Designing a minibinder for a YheU family protein

The target is a YheU family protein from an unclassified member of the Planctomycetota, and the sequence used here may be one domain of it.

Target sequence: MVRPSEEPPSGVHIPLDQLSDDALHAIVEEFVTRDGTEHTEGDRKVAQVLELLERGKAEVWFDEKTRTCNILKVE

The starting binder has 91 residues: PSELLRRNEPLVRRAIRRALREIALREGLKFNPDDISSMTFTADDSEGMIVAHVRVGNEEYIFIFVERGSTLLAIVFDKKGRVVSVFDIPQ

Computed backbone of the complex, before any changes:
């Protein structure tokens, strides 16, 4: 057994069209906060991530191990 | 219509009702978990996924069920995007 910290993409893809705007915003805010972004840059980073999601350049994935949602770039 | 949903609908409906009772009790929510005003399902058989939008009392939840071998994994979101429950349903 060789890669406990490098799981394949074994999460659950969360379809964005099933989330309300408020829910999506909250998920992105939590992700940005967990990613270590300082409060003064948080709103700008949230806006950047939301734009990527809207354009189809990122996706929301649920990670079973951490029980959190992550934002992954498409590509 | 979706074969995945047709095959699993009774199981999924039962799991939703049970999860709502547990959520109402655990989080101190003052809603009647049996007061379900709607369950609306969509399914994606190619991804092995069933999504249920559930309105109960004044609350809304999204249940996402995903096939994982011989079980369904369930992930429950509240209307604020928080994951409020994660559980497996044995088949």
């Amino acid at each position: 057994m060789v890669r406990p910290s490098e799981e394949p993409p074994s999460g659950v893809h969360i379809p964005l069209d099933q989330l309300s705007d408020d829910a999506l915003h909250a998920i992105v805010e939590e992700f940005v906060t967990r990613d270590g972004t300082e409060h003064t840059e948080g709103d700008r980073k949230v806006a950047q991530v939301l734009e990527l999601l809207e354009r189809g350049k990122a996706e929301v994935w649920f990670d079973e191990k951490t029980r959190t949602c992550n934002i992954l770039k498409v590509e | 219509p979706s074969e995945l949903l047709r095959r699993n609908e009774p199981l999924v409906r039962r799991a939703i009702r049970r999860a709502l009772r547990e959520i109402a009790l655990r989080e101190g929510l003052k809603f009647n978990p049996d007061d379900i005003s709607s369950m609306t399902f969509t399914a994606d058989d190619s991804e092995g996924m069933i999504v249920a939008h559930v309105r109960v009392g004044n609350e809304e939840y999204i249940f996402i069920f995903v096939e994982r071998g011989s079980t369904l994994l369930a992930i429950v979101f509240d209307k604020k995007g928080r994951v409020v429950s994660v559980f497996d349903i044995p088949q």

The site on the target spans strands (including Val12, His13, Phe62, Arg67 and Cys69), helices (including Gln18 and Ile27) and loops (including Ile14, Pro15, Leu19 and Glu64). The binder meets it mainly with its own strands. All structures here are computed, and the verdicts on binding come from those models rather than from measurements.

Substitutions are always in the binder. Each design is built from and compared with the current lead, the best design up to that point.

1. Q: What happens with histidine in place of Met49 and alanine in place of Val86? A: The pair is predicted to be harmful. His49, on strand 2, keeps methionine's contact with target Pro15. On strand 5, Val86 packs against target Phe62 and Arg67, whereas alanine keeps Phe62 but holds Arg67 only through a backbone hydrogen bond. Reduced nonpolar surface may outweigh the packing gained elsewhere, though either substitution could be responsible.

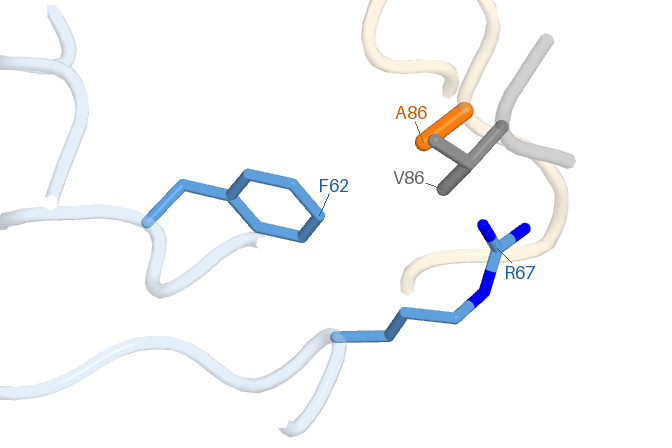
Alanine in place of Val86 beside target Phe62 and Arg67, with the old side chain gray, the new one orange and target residues blue. The close-ups each come from a single predicted structure, whose polar contacts are dashed; the description keeps to bonds found in a majority of the models.

2. Q: How does the binder fare with serine in place of Thr42 and isoleucine in place of Val83? A: This design is predicted to be harmless, with little change, and the current lead stays. Ser42, on strand 1, hydrogen-bonds to target Gln18, which threonine only grazes. Loop residue 83 rests on target Phe62 either way, while binder Phe77 loses target Ile14. The gain and loss may cancel.

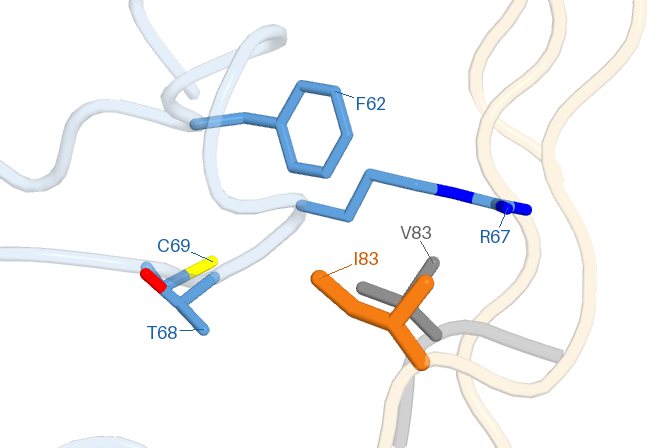
Isoleucine in place of Val83, with target Phe62, Arg67, Thr68 and Cys69.

3. Q: What follows from aspartate in place of Glu47 and alanine in place of Arg68? A: Together they are predicted to be very harmful. Loop residue 47 loses a marginal contact with target His13. On strand 3, alanine cannot form the salt bridge that Arg68 makes with target Glu64. Losing that charge pair is the likelier cause, although it is not tested alone.

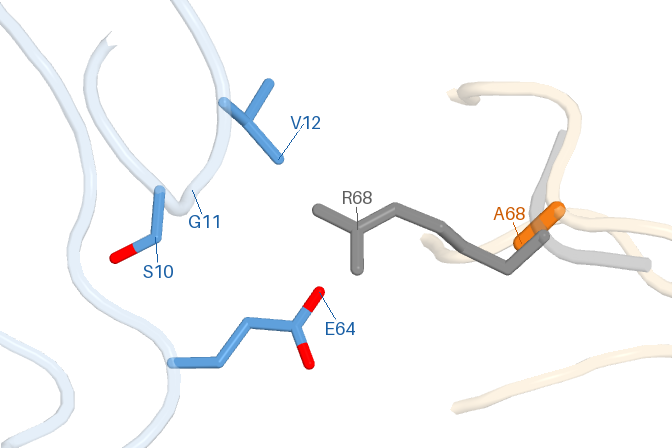
Alanine in place of Arg68, with target Ser10, Gly11, Val12 and Glu64.

4. Q: What does threonine in place of Asp88 do? A: It is predicted to be helpful, and this design becomes the current lead. Neither residue at this strand 5 position makes steady contact with the target, so contacts do not explain the gain. Threonine's preference for strands is one possibility.

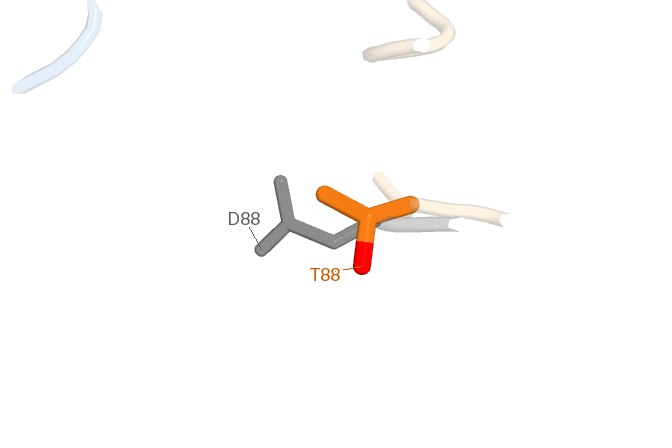
Threonine in place of Asp88, with no target residue near enough to draw.

5. Q: What about arginine in place of Gly28 and valine in place of Ile62? A: The prediction is that the pair is helpful, and both are carried forward. Loop residue 28 has no steady target contact in either form. On strand 3, Ile62 packs against target Leu19, while valine only brushes target Gln18, and binder Phe77 now reaches Leu19. The shorter side chain may make room for the ring, but the credit cannot be divided.

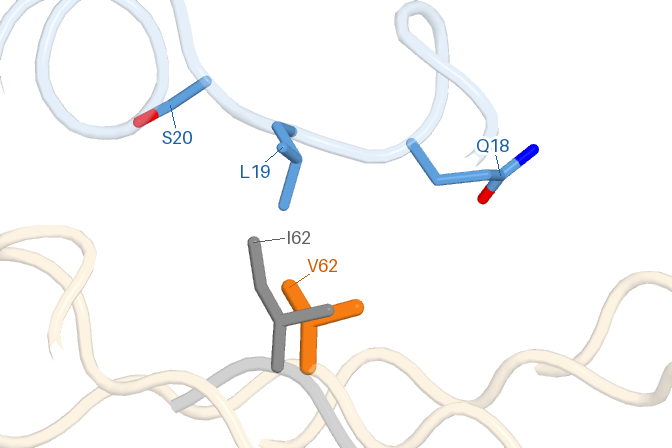
Valine in place of Ile62, with target Gln18, Leu19 and Ser20.

6. Q: What is the effect of glutamate in place of Met49 and asparagine in place of His53? A: These strand 2 substitutions are predicted to be very harmful. Position 53 loses its hydrogen bond and packing with target Gln18. The binder adopts a different pose, in which residue 49 leaves target Pro15 for a salt bridge with target Arg67. That charge pair apparently cannot replace the original contacts.

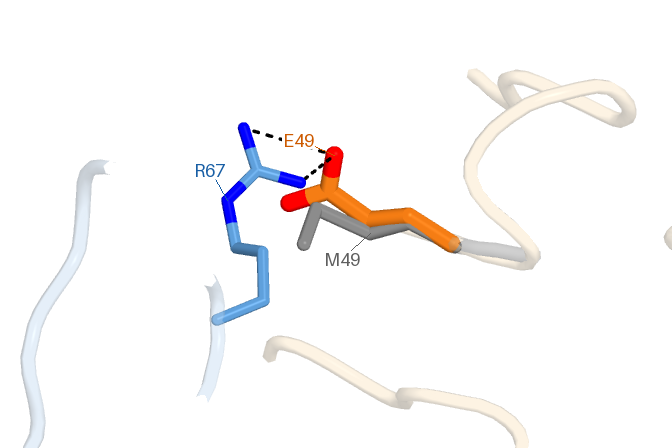
Glutamate in place of Met49 near target Arg67, with the earlier binder overlaid on the new pose.

7. Q: How does isoleucine in place of Leu25 compare? A: It is predicted to be harmless but brings no clear gain, so it is not kept. This helix 1 position has no steady target contact with either of these similar nonpolar side chains.

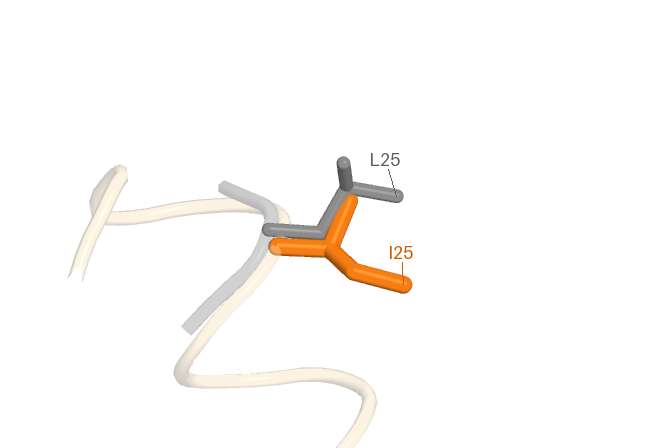
Isoleucine in place of Leu25, with no target residue within drawing range.

8. Q: What comes of phenylalanine in place of Ile64 and serine in place of Asp78? A: The combination is predicted to be very harmful. On strand 3, isoleucine packs against target Ile14, and the larger ring adds Pro15, Gln18 and Leu19. However, the pose shifts and binder Phe77 loses target Leu19. Residue 78, on strand 4, has no steady target contact in either form. The disturbed fit may explain the loss, but it cannot be pinned on one substitution.

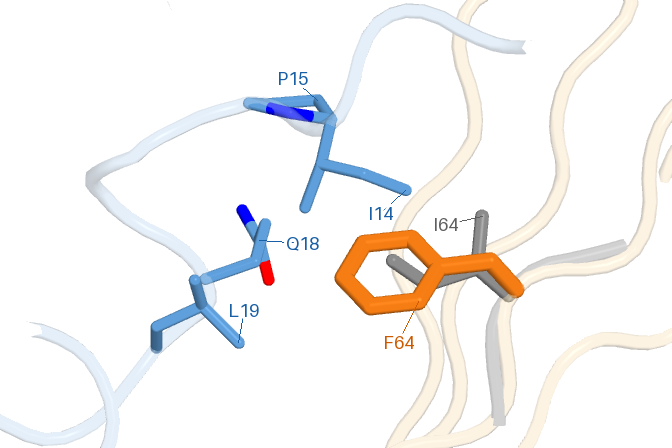
Phenylalanine in place of Ile64, with target Ile14, Pro15, Gln18 and Leu19.

9. Q: What happens with glutamate in place of Asp78? A: The models predict a harmless, roughly neutral change, and the current lead stands. Glutamate preserves the negative charge and, like aspartate, makes no lasting contact with the target.

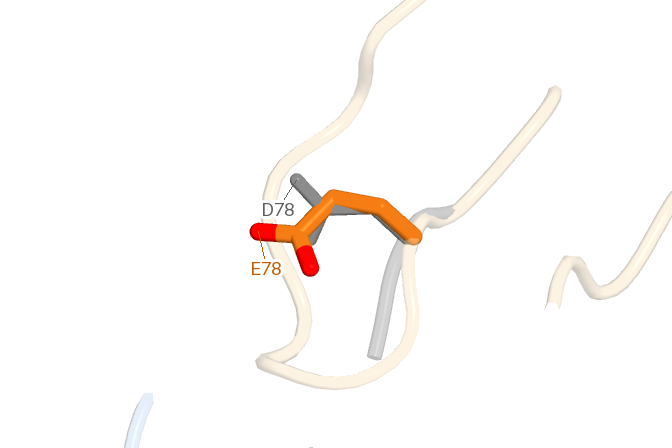
Glutamate in place of Asp78, with no target residue close enough to show.

10. Q: How does the design respond to threonine in place of Val66 and lysine in place of Arg68? A: Both together are predicted to be very harmful. In the current lead, these strand 3 residues supply packing on target Val12 (Val66), plus a salt bridge to target Glu64 and a hydrogen bond to the target Gly11 backbone (Arg68). All are lost in a different pose, where lysine just grazes target Glu30. Threonine's hydroxyl may suit the nonpolar patch poorly, or lysine may lack arginine's reach and hydrogen-bonding geometry.

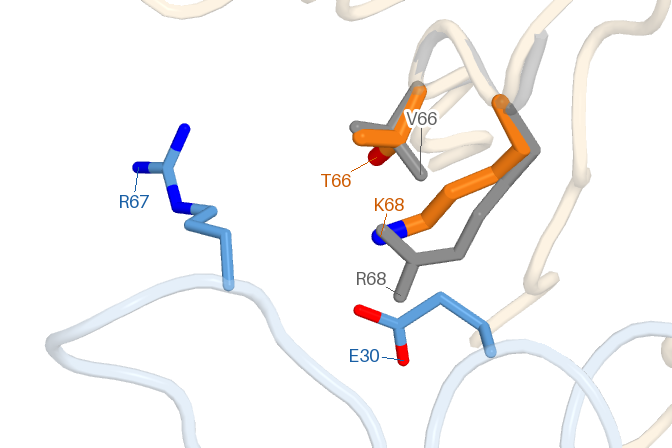
Lysine in place of Arg68 and threonine in place of Val66, with target Glu30 and Arg67 and the earlier binder overlaid on the new pose.

11. Q: What does leucine in place of Ile64 do? A: This single substitution is predicted to be very harmful. Leucine keeps target Ile14 and adds Pro15, so the contacts alone do not explain the drop. Its different branching may fit this spot, or the strand, less well.

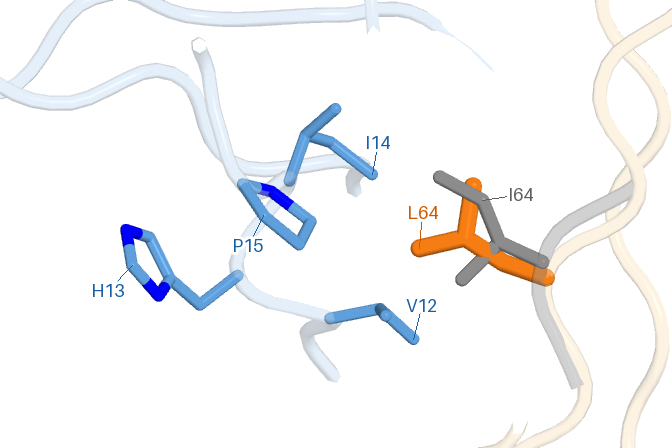
Leucine in place of Ile64, with target Val12, His13, Ile14 and Pro15.

12. Q: What is the result of serine in place of Phe77? A: Serine is predicted to be very harmful, and no reliable binding arrangement emerges. From strand 4, Phe77 fills a nonpolar patch formed by target Ile14, Leu19, Ile27 and Cys69. A small polar side chain probably leaves that patch uncovered.

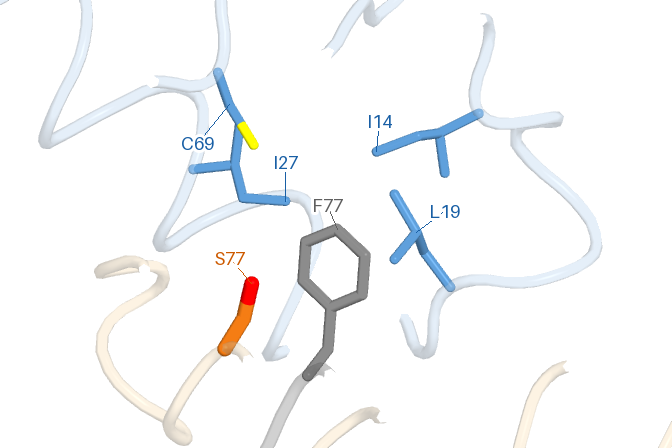
Serine in place of Phe77, with target Ile14, Leu19, Ile27 and Cys69.

13. Q: What about tyrosine in place of Ile64 and leucine in place of Gly81? A: The predicted effect is very harmful, with the binder's placement left uncertain. In the current lead, Ile64 rests on target Ile14, and loop residue Gly81 skims target Ala23 and Ile27. Leucine might crowd those helix residues, or tyrosine's hydroxyl might be buried without a partner.

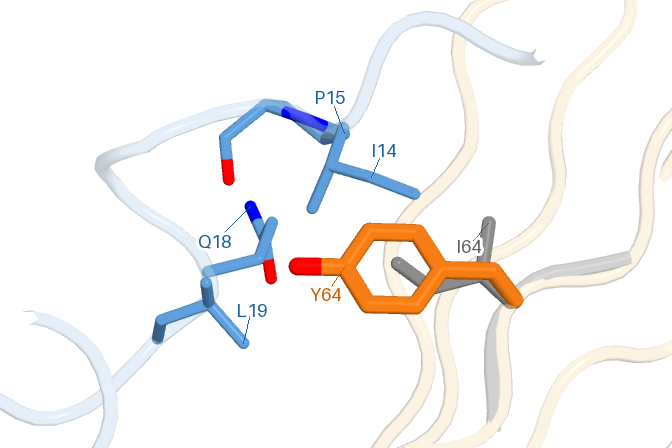
Tyrosine in place of Ile64, overlaid on the earlier design's pose, with target Ile14, Pro15, Gln18 and Leu19.

14. Q: What follows from isoleucine in place of Val62 and aspartate in place of Ser85? A: This design is predicted to be harmful. Residue 62 trades its slight touch on target Gln18 for packing on target Leu19, which binder Phe77 loses, mirroring design 5. That supports the idea that the two compete for Leu19. Asp85, on strand 5, makes no steady target contact, nor does serine, but it could share the blame.

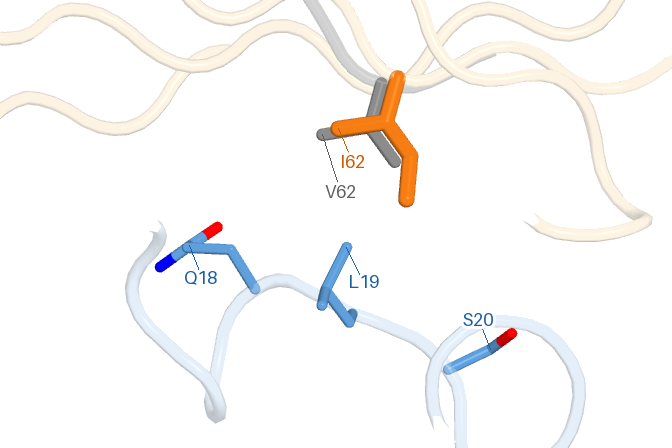
Isoleucine in place of Val62, with target Gln18, Leu19 and Ser20.

15. Q: How does the binder fare with histidine in place of Arg68 and tryptophan in place of Phe77? A: Prediction marks the pair as very harmful, and the complex cannot be modelled with confidence. Histidine is shorter than arginine and mostly uncharged, a poor replacement beside target Glu64 and Gly11. Tryptophan may be too bulky among target Ile14, Leu19, Ile27 and Cys69. Either could cause the loss.

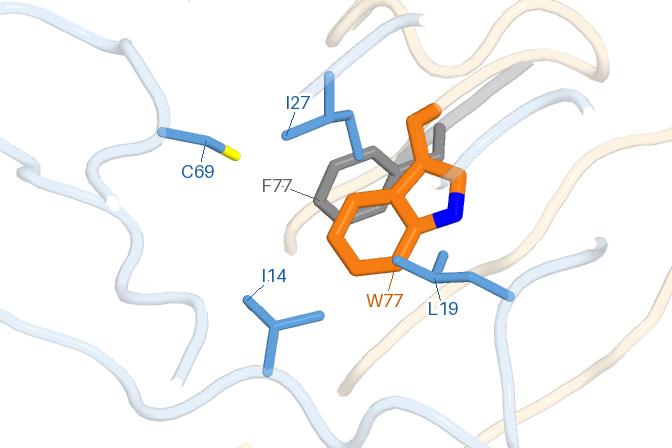
Tryptophan in place of Phe77, overlaid on the earlier design's pose, with target Ile14, Leu19, Ile27 and Cys69.

16. Q: What happens with arginine in place of Glu47 and phenylalanine in place of Ile64? A: They are predicted to be helpful, giving a new current lead. Where glutamate hardly reaches target His13, Arg47 hydrogen-bonds to its side chain and backbone and packs against it and Pro15. Phe64 again extends from target Ile14 to Pro15, Gln18 and Leu19. Since the same ring appears in design 8, its companion matters: Arg47 may steady the fit, or Ser78 may have spoiled it.

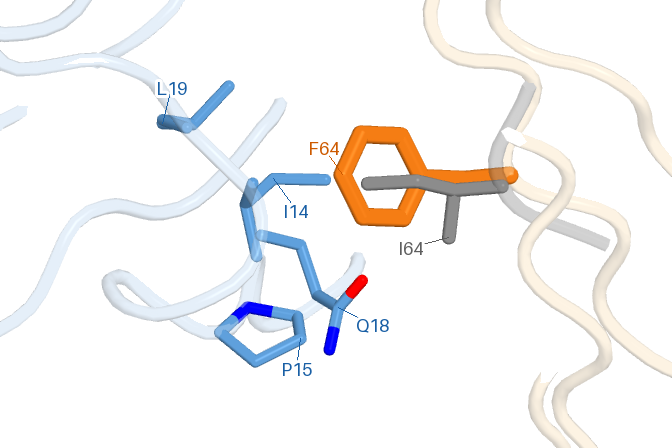
Phenylalanine in place of Ile64, shown with target Ile14, Pro15, Gln18 and Leu19.

17. Q: What does leucine in place of Phe64 do? A: The substitution is predicted to be very harmful. Leucine retains only target Pro15, giving up Ile14, Gln18 and Leu19. Here the broad ring seems important, and leucine fares poorly at this position for a second time.

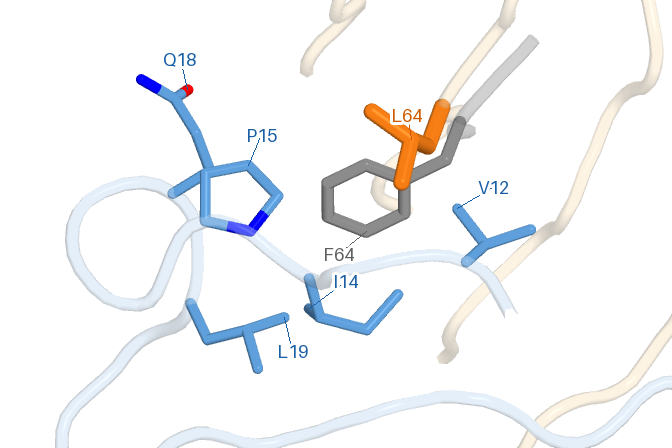
Leucine in place of Phe64, with target Val12, Ile14, Pro15, Gln18 and Leu19.

18. Q: What is the effect of alanine in place of Val51? A: Alanine is predicted to be harmless, leaving things about level, and is not adopted. Both side chains pack against target Gln18 from strand 2, so a methyl group appears sufficient.

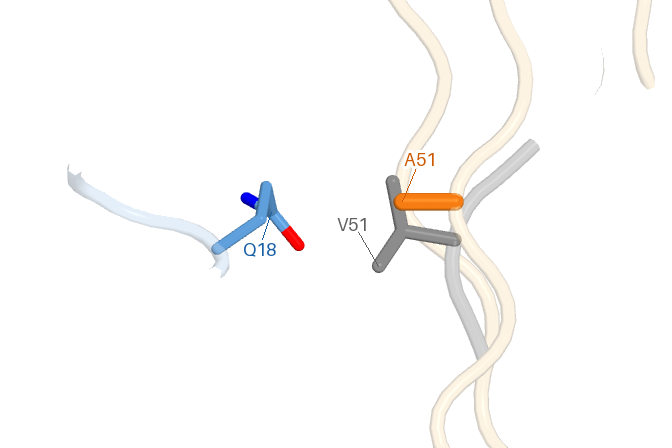
Alanine in place of Val51, with target Gln18.

Design 16 is the best overall, with a confidently modelled interface and far better predicted binding than the start. It carries Arg28, Arg47, Val62, Phe64 and Thr88.

Final sequence: PSELLRRNEPLVRRAIRRALREIALRERLKFNPDDISSMTFTADDSRGMIVAHVRVGNEEYVFFFVERGSTLLAIVFDKKGRVVSVFTIPQ

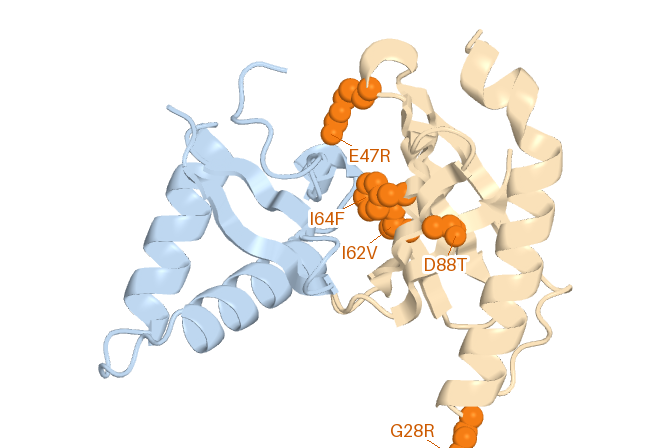
The whole final complex, with the target pale blue, the binder pale orange and side chains that differ from the start as orange spheres.

For this target, the predictions favor a nonpolar strand face with polar contacts around it. Binder Phe77 covers target Ile14, Leu19, Ile27 and Cys69. Binder Phe64, when accompanied by Arg47 and Asp78, covers the neighboring Ile14, Pro15, Gln18 and Leu19, and valine at binder position 62 may leave useful room. Binder Met49, Val66, Leu73, Ile75, Val83 and Val86 complete the packing, while position 51 tolerates alanine. The favored polar contacts run from binder Arg68 to target Glu64 and Gly11, from Arg47 to target His13, and from His53 to target Gln18.

The clearest things to avoid in the binder are serine at 77 and leucine at 64. Replacing Arg68, adding polarity at 49 or 66, shortening residue 53 or 86, and adding bulk at 77 or 81 also look unfavorable in the models, though each is seen only alongside another substitution.